# Nanobody variants against UPF0319 protein H1S06_09515

The target was UPF0319 protein H1S06_09515 from Marinobacterium, possibly one domain of it: MKKSITCLLATCALYPAVSFADIEIKPSNGVGILAINGKAVETKTFFSDLPELKAKNGTTQIVVEYTAEITESADDYVLEDSDTFVLTFKAADTTVRVQAPEISNRYDLKSFNRNADWRLLDDRGNPLSFTWGKLEKEGFQLGRDYEKELEEFNSTDTQAAVKSLNTETHSFNKSVPTSQPPSNVHPDQKMVGQMLEYWYEQASDETKNNFKNWLETGQ

The starting nanobody (VHH), numbered sequentially along its chain: QVQLAETGGGLVQPGGARTLSCAASESIYNFAILGWYRQAPGKPRELVAEIRSDGGINYGDSLKGRFTISRDNAANTVNLQMNNLAPEDTALYYCNALYRGPNKTIYYWGQGTQVTVSS

This is the structural model for those sequences.
């Protein structure tokens, strides 16, 4: 008589609860995610596993391209990449699927590039609003440095730029967020206090001393 | 602020027909895409039909032939004709409009109108 191993199923169901403090980005076929929030992403699929594409809740900036299969004749196709787009959107606690329409000719690819004809879908099926811009390849180079291109992009006034992603390595005061409280937001003072404590704990002893001296000089 | 208002929902018997209408607070020609989505209880929202400014039309899977989307210039509405309705078509139907501005893509939604097909 076999004693079934029925207890297995109950233990598998007790995985730790997933915290939805972030979003997951899911590219559809032909879509490449090249960077997230100013950090380059490995987009090659030569390996068996794709990288896990996650970002914190809130504003997310991604760099994307679409590779279209352009029909040349009944028996022949070529691959052609779209322009390189920067998409900036807001989402929380969801999967975001990044889609392009099916494109099989160069006229539709030109229209796609002109209109930024991307679709972003959350896990409830809602299309998300976004702002966008383009990155231009500079000169002849073996590969692109998306992080450097995004540094320039994020210093512009284009709507898709996220200036807070341009960090200065030498400035303690860059951690004080003045760049993007929404104009109508009155920050919760508990949250403000938590942020002050967080950055203080990250600071070096020298930075802490400088901050303490600033406080003590009687502003 | 763009506002969209759906009308035409209600109770319908299986095999019946119904036309949904979506009125916009500004010219429907200001939008690059006008469409209808639906959401049944406990399911994700799904595309029903959309019409692009160039006249291109897309329908959700298995809906072509039963559902027809059109624009009515005189009424400034986007309409969804639904034929041969079945209980699985029971859902909250939303009007949707895509505004394509300089460097932005903005979706506007209506409040939704309920269509219930009795079983």
């Amino acid at each position: 008589m076999k004693k079934s191993i029925t207890c297995l199923l109950a233990t598998c169901a007790l995985y730790p609860a997933v915290s939805f403090a972030d979003i997951e980005i899911k590219p559809s076929n032909g879509v490449g995610i090249l960077a997230i929030n100013g950090k380059a992403v490995e987009t090659k699929t030569f390996f068996s596993d794709l990288p896990e594409l996650k970002a914190k809740n809130g504003t997310t900036q991604i760099v994307v391209e679409y590779t279209a299969e352009i029909t040349e004749s009944a028996d022949d196709y070529v691959l052609e990449d779209s322009d390189t787009f920067v998409l900036t959107f807001k989402a929380a606690d969801t999967t975001v699927r990044v889609q392009a329409p099916e494109i099989s000719n160069r006229y539709d690819l030109k229209s796609f590039n002109r209109n930024a004809d991307w679709r972003l879908l959350d896990d409830r099926g809602n299309p998300l609003s976004f702002t966008w811009g383009k990155l231009e390849k500079e000169g002849f180079q073996l590969g692109r440095d998306y992080e450097k291109e995004l540094e320039e992009f994020n210093s512009t006034d284009t709507q898709a730029a996220v200036k807070s992603l341009n960090t200065e390595t030498h400035s303690f005061n860059k951690s004080v967020p003045t760049s993007q409280p929404p104009s109508n937001v009155h920050p919760d003072q508990k949250m403000v206090g938590q942020m002050l404590e967080y950055w203080y704990e990250q600071a070096s002893d020298e930075t802490k001393n400088n901050f303490k001296n600033w406080l003590e000089t009687g502003q | 602020q763009v506002q969209l208002a759906e009308t035409g929902g209600g109770l319908v018997q299986p095999g019946g027909a119904r036309t949904l209408s979506c009125a916009a607070s500004e010219s429907i020609y200001n939008f690059a895409i006008l469409g209808w989505y639906r959401q049944a209880p406990g399911k994700p929202r799904e595309l029903v039909a959309e019409i692009r400014s160039d006249g291109g039309i897309n329908y959700g899977d298995s809906l072509k032939g039963r559902f027809t989307i059109s624009r009515d210039n005189a009424a400034n509405t986007v309409n969804l004709q639904m034929n041969n309705l079945a209980p699985e078509d029971t859902a909250l139907y939303y009007c949707n409009a895509l505004y394509r501005g300089p460097n932005k893509t903005i979706y506007y939604w209506g409040q939704g109108t309920q269509v219930t097909v009795s079983s």

Nothing was measured experimentally; all structures and effects on binding were computational predictions.

## R52K and N103S

With R52K and N103S, the binder was predicted to underperform the starting design, and no reliable bound structure emerged. R52, in CDR2, had made no lasting contact with the target. N103, in CDR3, had hydrogen-bonded to the backbone of target W132, partly through its own backbone. Serine may have supported that loop geometry less well, although the two replacements could not be separated. The starting sequence remained the working design.

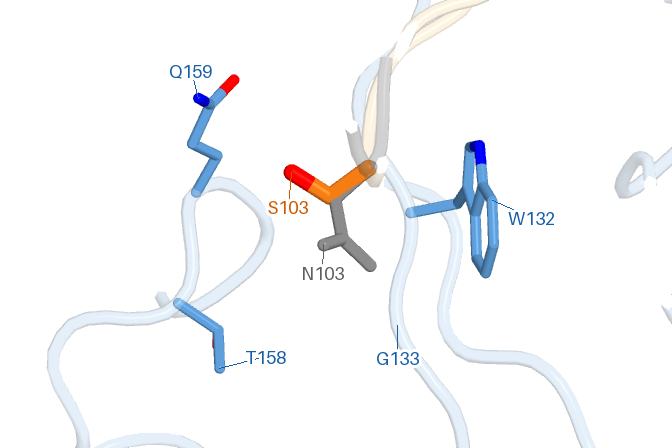
N103S near target W132, G133, T158 and Q159, with the old side chain in gray, the new one in orange and target residues in blue. Throughout, dashed lines are the polar contacts of just the one model drawn; some don't hold up in repeat predictions, and the text doesn't count them.

## R100L and Y107W

Together, R100L and Y107W made the binder stick far less tightly in the prediction, leaving its placement uncertain. Both positions lay in CDR3. R100 had formed a salt bridge with target D117, rested against target N115 and hydrogen-bonded to that residue's backbone. Y107 had packed against target P127 and L128, with a backbone hydrogen bond to target S129. Tryptophan preserved an aromatic ring, whereas leucine could supply neither the charge nor the hydrogen-bond donors of arginine, making R100L the likelier cause. Neither was kept.

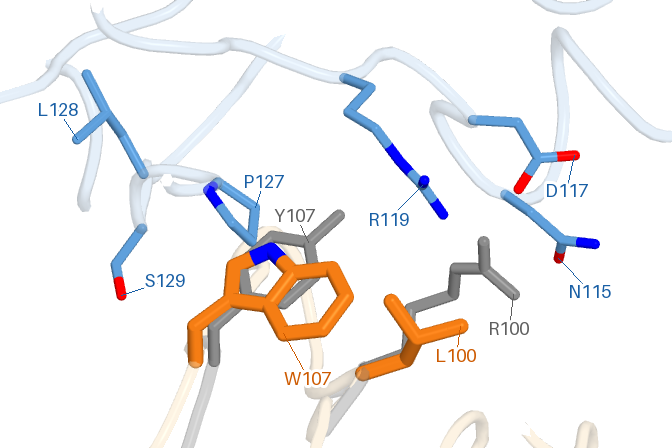
R100L and Y107W beside target N115, D117, R119, P127, L128 and S129.

## N96Q

When N96Q was made, predicted binding fell steeply, and the complex could not be modelled with confidence. N96, at the base of CDR3, had only grazed target P127, so its contacts did not explain the loss. The extra methylene of glutamine may have crowded the foot of the loop. Asparagine was retained.

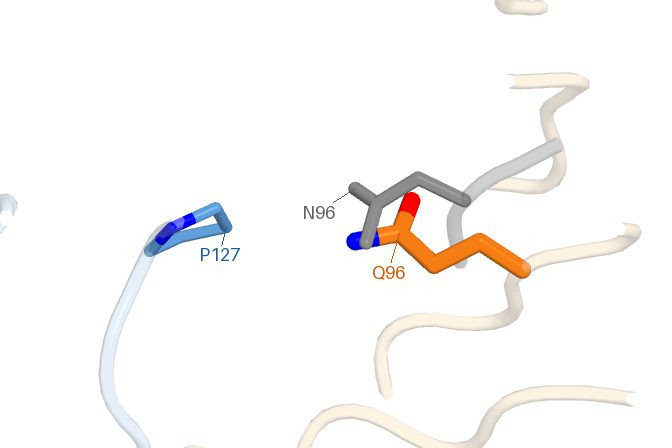
N96Q next to target P127.

## N103Y and T105Y

The variant carrying N103Y and T105Y was computed to perform far below the working design, with no dependable binding mode. The binder's N103 and T105 had paired backbone to backbone with target W132 and F130, respectively, and T105 had also lain against F130. Such pairing requires the chains to approach closely, which one or both bulky rings may have prevented. The pair was discarded.

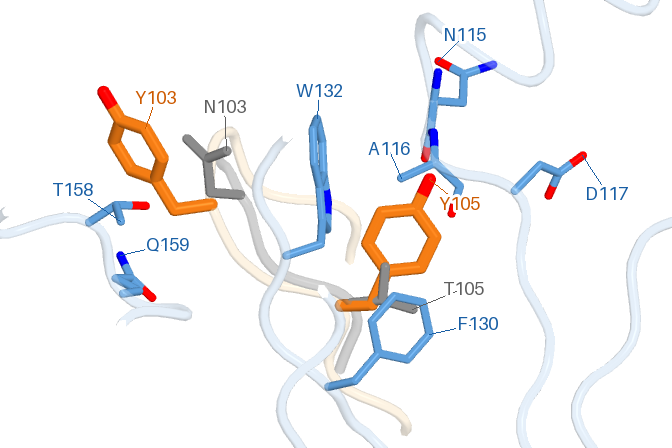
N103Y and T105Y laid onto the earlier design's pose, near target N115, A116, D117, F130, W132 and Q159.

## I106P and Y107F

Combining I106P with Y107F was predicted to loosen the binder's hold greatly, and no convincing complex was obtained. I106 had only brushed target S129, but it lay between binder residues 105 and 107, whose backbones both hydrogen-bonded to the target. Proline restricts the backbone and lacks an amide hydrogen, so it may have distorted this stretch. Phenylalanine kept the ring that had covered target P127 and L128, though losing the hydroxyl could also have contributed. Both were dropped.

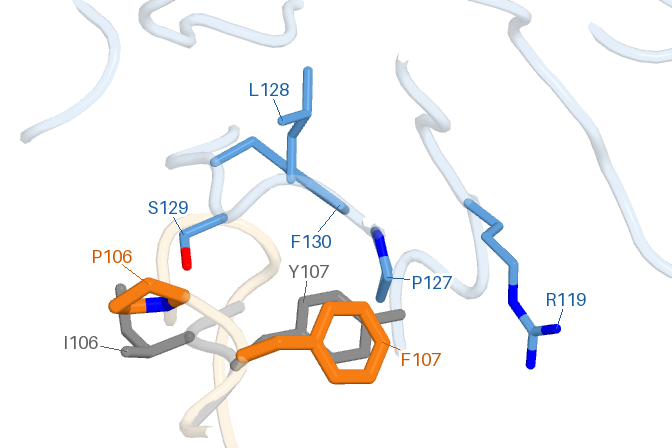
I106P and Y107F laid onto the earlier design's pose, beside target R119 and P127 to F130.

## P102Q

On introducing P102Q, computed binding went down and the binder's position became uncertain. P102, in CDR3, had made only marginal contact with target Q159, too little to account for the result. Its ring may instead have helped shape the turn leading into binder residue 103. Proline stayed.

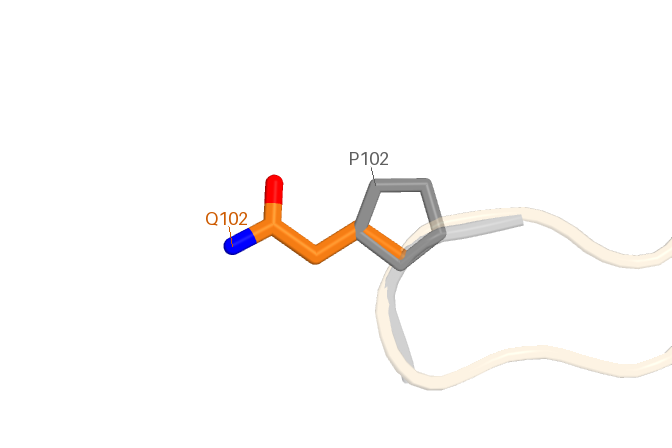
P102Q, with no target residue close enough to be drawn.

## K104T

The K104T variant was predicted to outperform the working design. Threonine lay against target T131, as lysine had, while the neighbouring binder residue N103 gained packing against target W132. A short, β-branched side chain favors an extended backbone and may have settled this part of CDR3 against the target strand. K104T entered the working design.

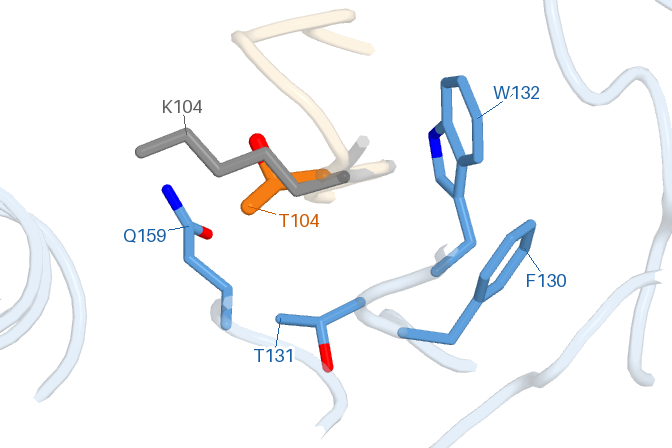
K104T near target F130, T131, W132 and Q159, with the old binder laid onto the new pose.

## E50Y

In the model, E50Y made the binder adhere less tightly. E50, in CDR2, had formed a salt bridge with target R119, whereas tyrosine scarcely reached that arginine. The binder's framework residue Y37 gained a hydrogen bond to R119, but this neutral partner apparently did not compensate for the lost charge pair. Glutamate was retained.

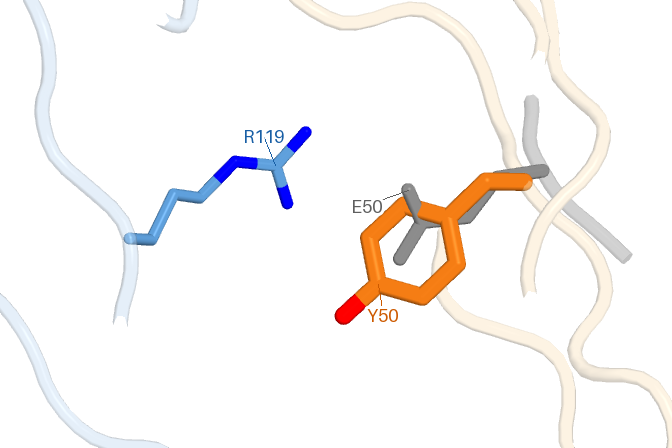
E50Y facing target R119.

## N103G and T105N

When N103G and T105N were made together, predicted binding rose. Glycine kept the backbone pairing with target W132 while giving up the other contacts N103 had made there. N105 preserved the backbone pairing and packing with target F130 and added a hydrogen bond to the backbone of target A116. Elsewhere, binder R52 gained a salt bridge with target D117, and binder T104 loosened its contact with target T131.

Glycine, like asparagine, tolerates turn conformations that are awkward for most residues, which would fit the earlier results with serine and tyrosine at 103. Neither replacement could be credited alone, and both joined the working design.

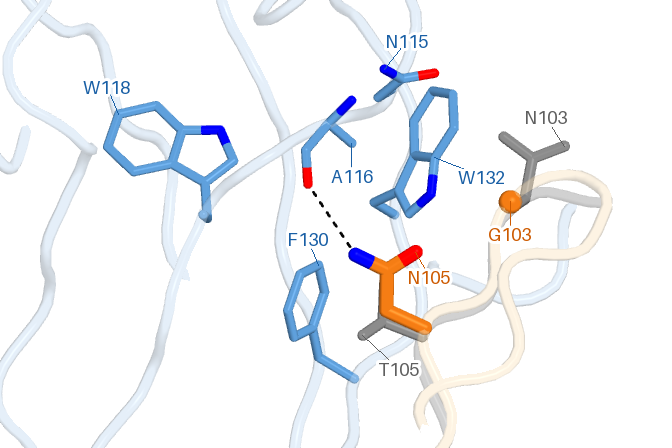
N103G and T105N near target N115, A116, W118, F130 and W132, with the old binder laid onto the new pose.

## G103Y and Y107R

With G103Y and Y107R, the binder was predicted to fall far short of the working design, and it could not be placed reliably. G103 had paired with the backbone of target W132. Y107 had contacted target P127, L128 and S129 and by this stage also hydrogen-bonded to target R119. The variant put a large ring into a probable turn and a positive charge near a target arginine, and either might have been disruptive. Neither was adopted.

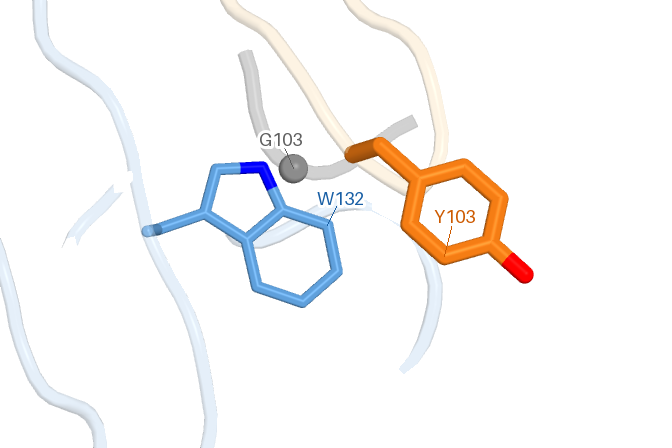
G103Y laid onto the earlier design's pose, beside target W132.

## Y107R

On its own, Y107R was predicted to make the binder stick far less tightly, again without a trustworthy bound structure. Arginine removed the aromatic ring that had rested on target P127 and L128, and it would probably have repelled target R119. This replacement was sufficient for a large loss, so the preceding variant said little about G103Y itself. Y107 remained.

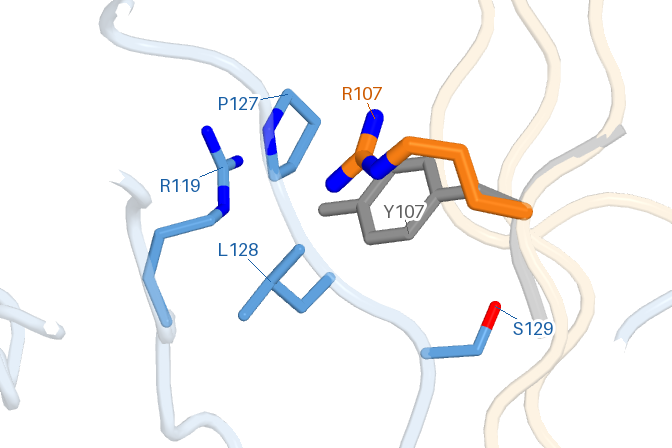
Y107R laid onto the earlier design's pose, among target R119, P127, L128 and S129.

## Y99F and Y108W

After Y99F and Y108W, computed binding stayed about level. Neither CDR3 position held a persistent contact with the target before or after replacement, which probably explained why exchanging one aromatic residue for another mattered so little. The working design was unchanged.

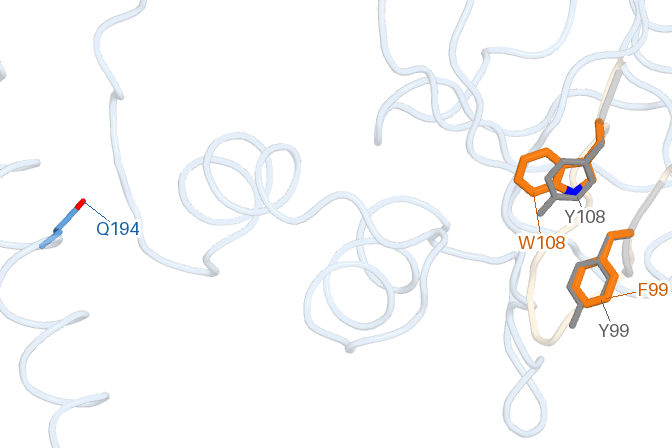
Y99F and Y108W, with target Q194 nearby.

## I106T and Y107W

The binder bearing I106T and Y107W was predicted to surpass the working design. T106, like isoleucine, made only glancing contact with target S129. W107 kept the packing on target P127 and L128 and the backbone hydrogen bond to S129, and it lay against target R119 where tyrosine had offered a hydrogen bond. The broader indole plausibly covered this patch better, although threonine may also have helped.

Both replacements were carried forward. Tryptophan's acceptance here pointed further toward R100L as the cause of the earlier loss, with the caveat that the surrounding loop had since changed.

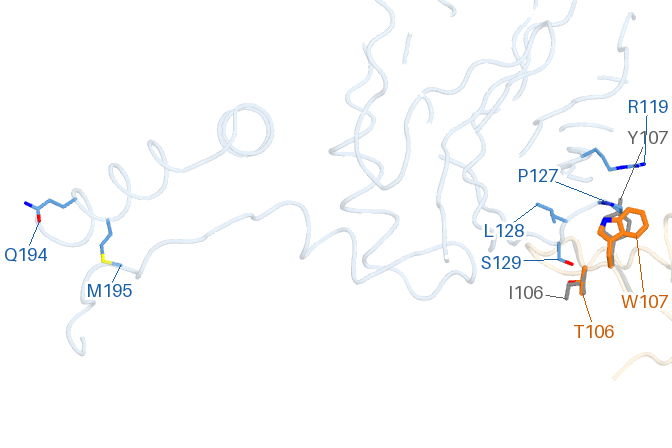
I106T and Y107W near target R119, P127, L128, S129, Q194 and M195.

## G101R

With G101R, the binder was expected to hold the target about as tightly as before. Arginine at this CDR3 position, like glycine, only skimmed target W132. Binder T104 regained packing against target T131, without an evident net benefit. The long side chain apparently found no useful partner, and glycine was kept.

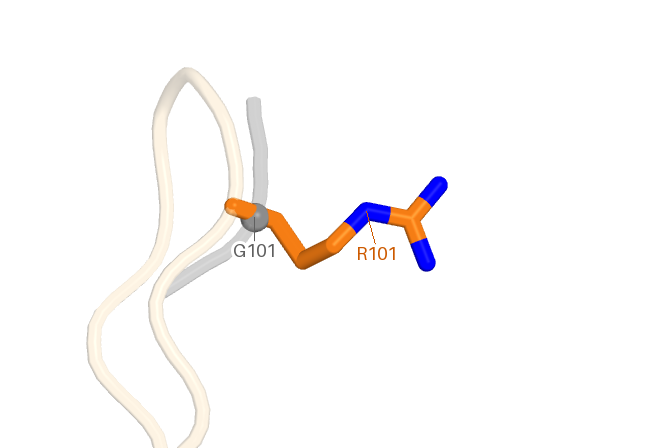
G101R, with no target residue within drawing distance.

## P102N and W107F

When P102N and W107F were combined, predicted binding declined. N102 preserved the backbone hydrogen bond that P102 by then made to target Q159. F107 retained the contacts with target P127, L128 and S129 but no longer packed against target R119, and binder framework residue R45 lost its packing on target N126. The smaller ring was a plausible cause, but so was the removal of proline, given the result with P102Q. Neither replacement was kept.

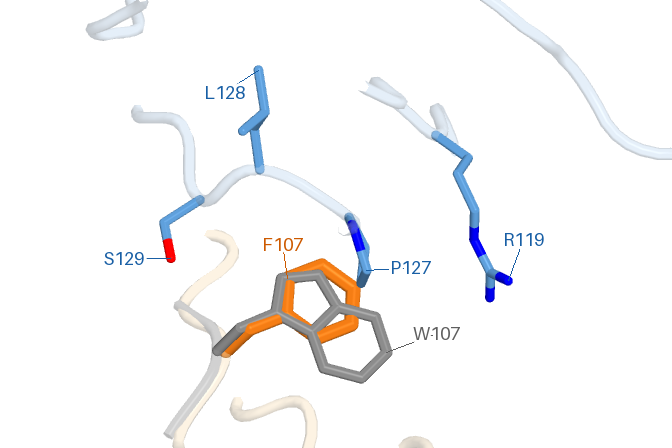
W107F beside target R119, P127, L128 and S129.

## G101L

The G101L variant was predicted to perform much like the working design. Leucine made only slight contact with target W132 and W199. Hydrogen bonds from binder R45 to target N126 and from the backbone of binder P102 to target Q159 disappeared at no clear cost. Position 101 thus seemed tolerant of both charged and hydrophobic side chains, and it remained glycine.

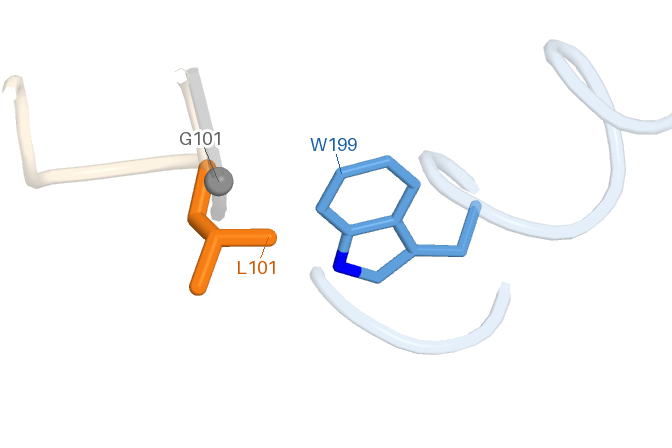
G101L near target W199, with the old binder laid onto the new pose.

## T104I and N105L

Together, T104I and N105L left the modelled grip on the target essentially unchanged. I104 packed against target T131, which T104 had touched only lightly. L105 kept the backbone pairing and packing with target F130 but lost the hydrogen bond to target A116. Binder R100 regained a hydrogen bond to the backbone of target N115, while binder R45 lost packing on target N126. These changes may have offset one another, and the A116 bond appeared dispensable in this setting. The pair was not adopted.

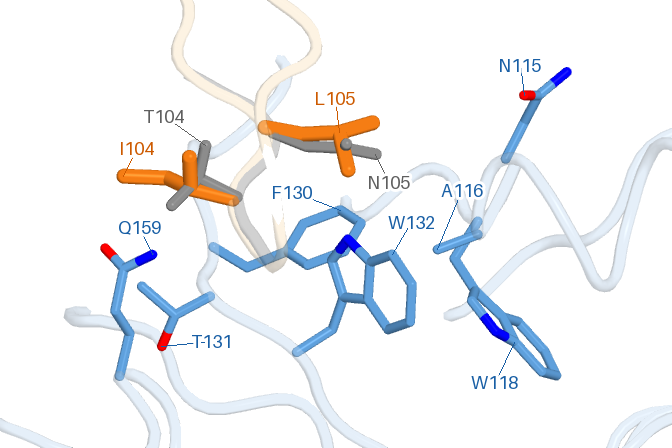
T104I and N105L near target N115, A116, W118, F130, T131, W132 and Q159.

## The final design

The best design combined N103G, K104T, T105N, I106T and Y107W, all in CDR3. It was predicted to bind far better than the starting nanobody, with a confidently modelled interface.

Its sequence was: QVQLAETGGGLVQPGGARTLSCAASESIYNFAILGWYRQAPGKPRELVAEIRSDGGINYGDSLKGRFTISRDNAANTVNLQMNNLAPEDTALYYCNALYRGPGTNTWYWGQGTQVTVSS

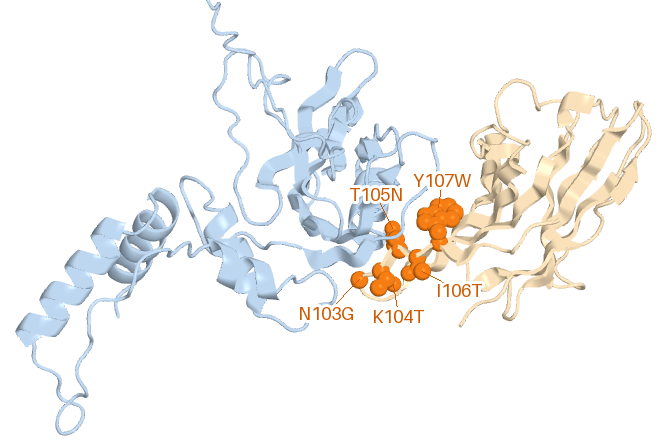
The whole final complex, with the target in pale blue, the binder in pale orange and side chains differing from the start as orange spheres.

## What the target asked of a binder

The predictions favored a CDR3 running closely along target residues 127 to 132, with the backbones of binder positions 103, 105 and 107 hydrogen-bonded to target W132, F130 and S129. Glycine suited 103, and threonine was preferred to lysine at 104. Position 105 took a medium-sized side chain against target F130, asparagine in the best design. Position 107 called for an aromatic ring, with tryptophan, accompanied by T106, spanning target P127, L128 and R119.

Around this segment, the models favored complementary charges: binder E50 opposite target R119, and binder R100 and R52 opposite target D117, although R52 also lay near the like-charged R119. In the framework, Y37 and W109 rested on target P127, P44 on target R124 and R45 on target N126; none of these was varied.

The predictions argued against arginine at binder position 107, tyrosine at 50, and glutamine at 96 or 102, even though the latter two positions had shown little contact. With less certainty, because the replacements came in pairs, they disfavored leucine at 100, serine at 103, tyrosine at 103 or 105, proline at 106 and phenylalanine at 107. The replacements tried at 99, 101 and 108 were tolerated but brought no predicted gain.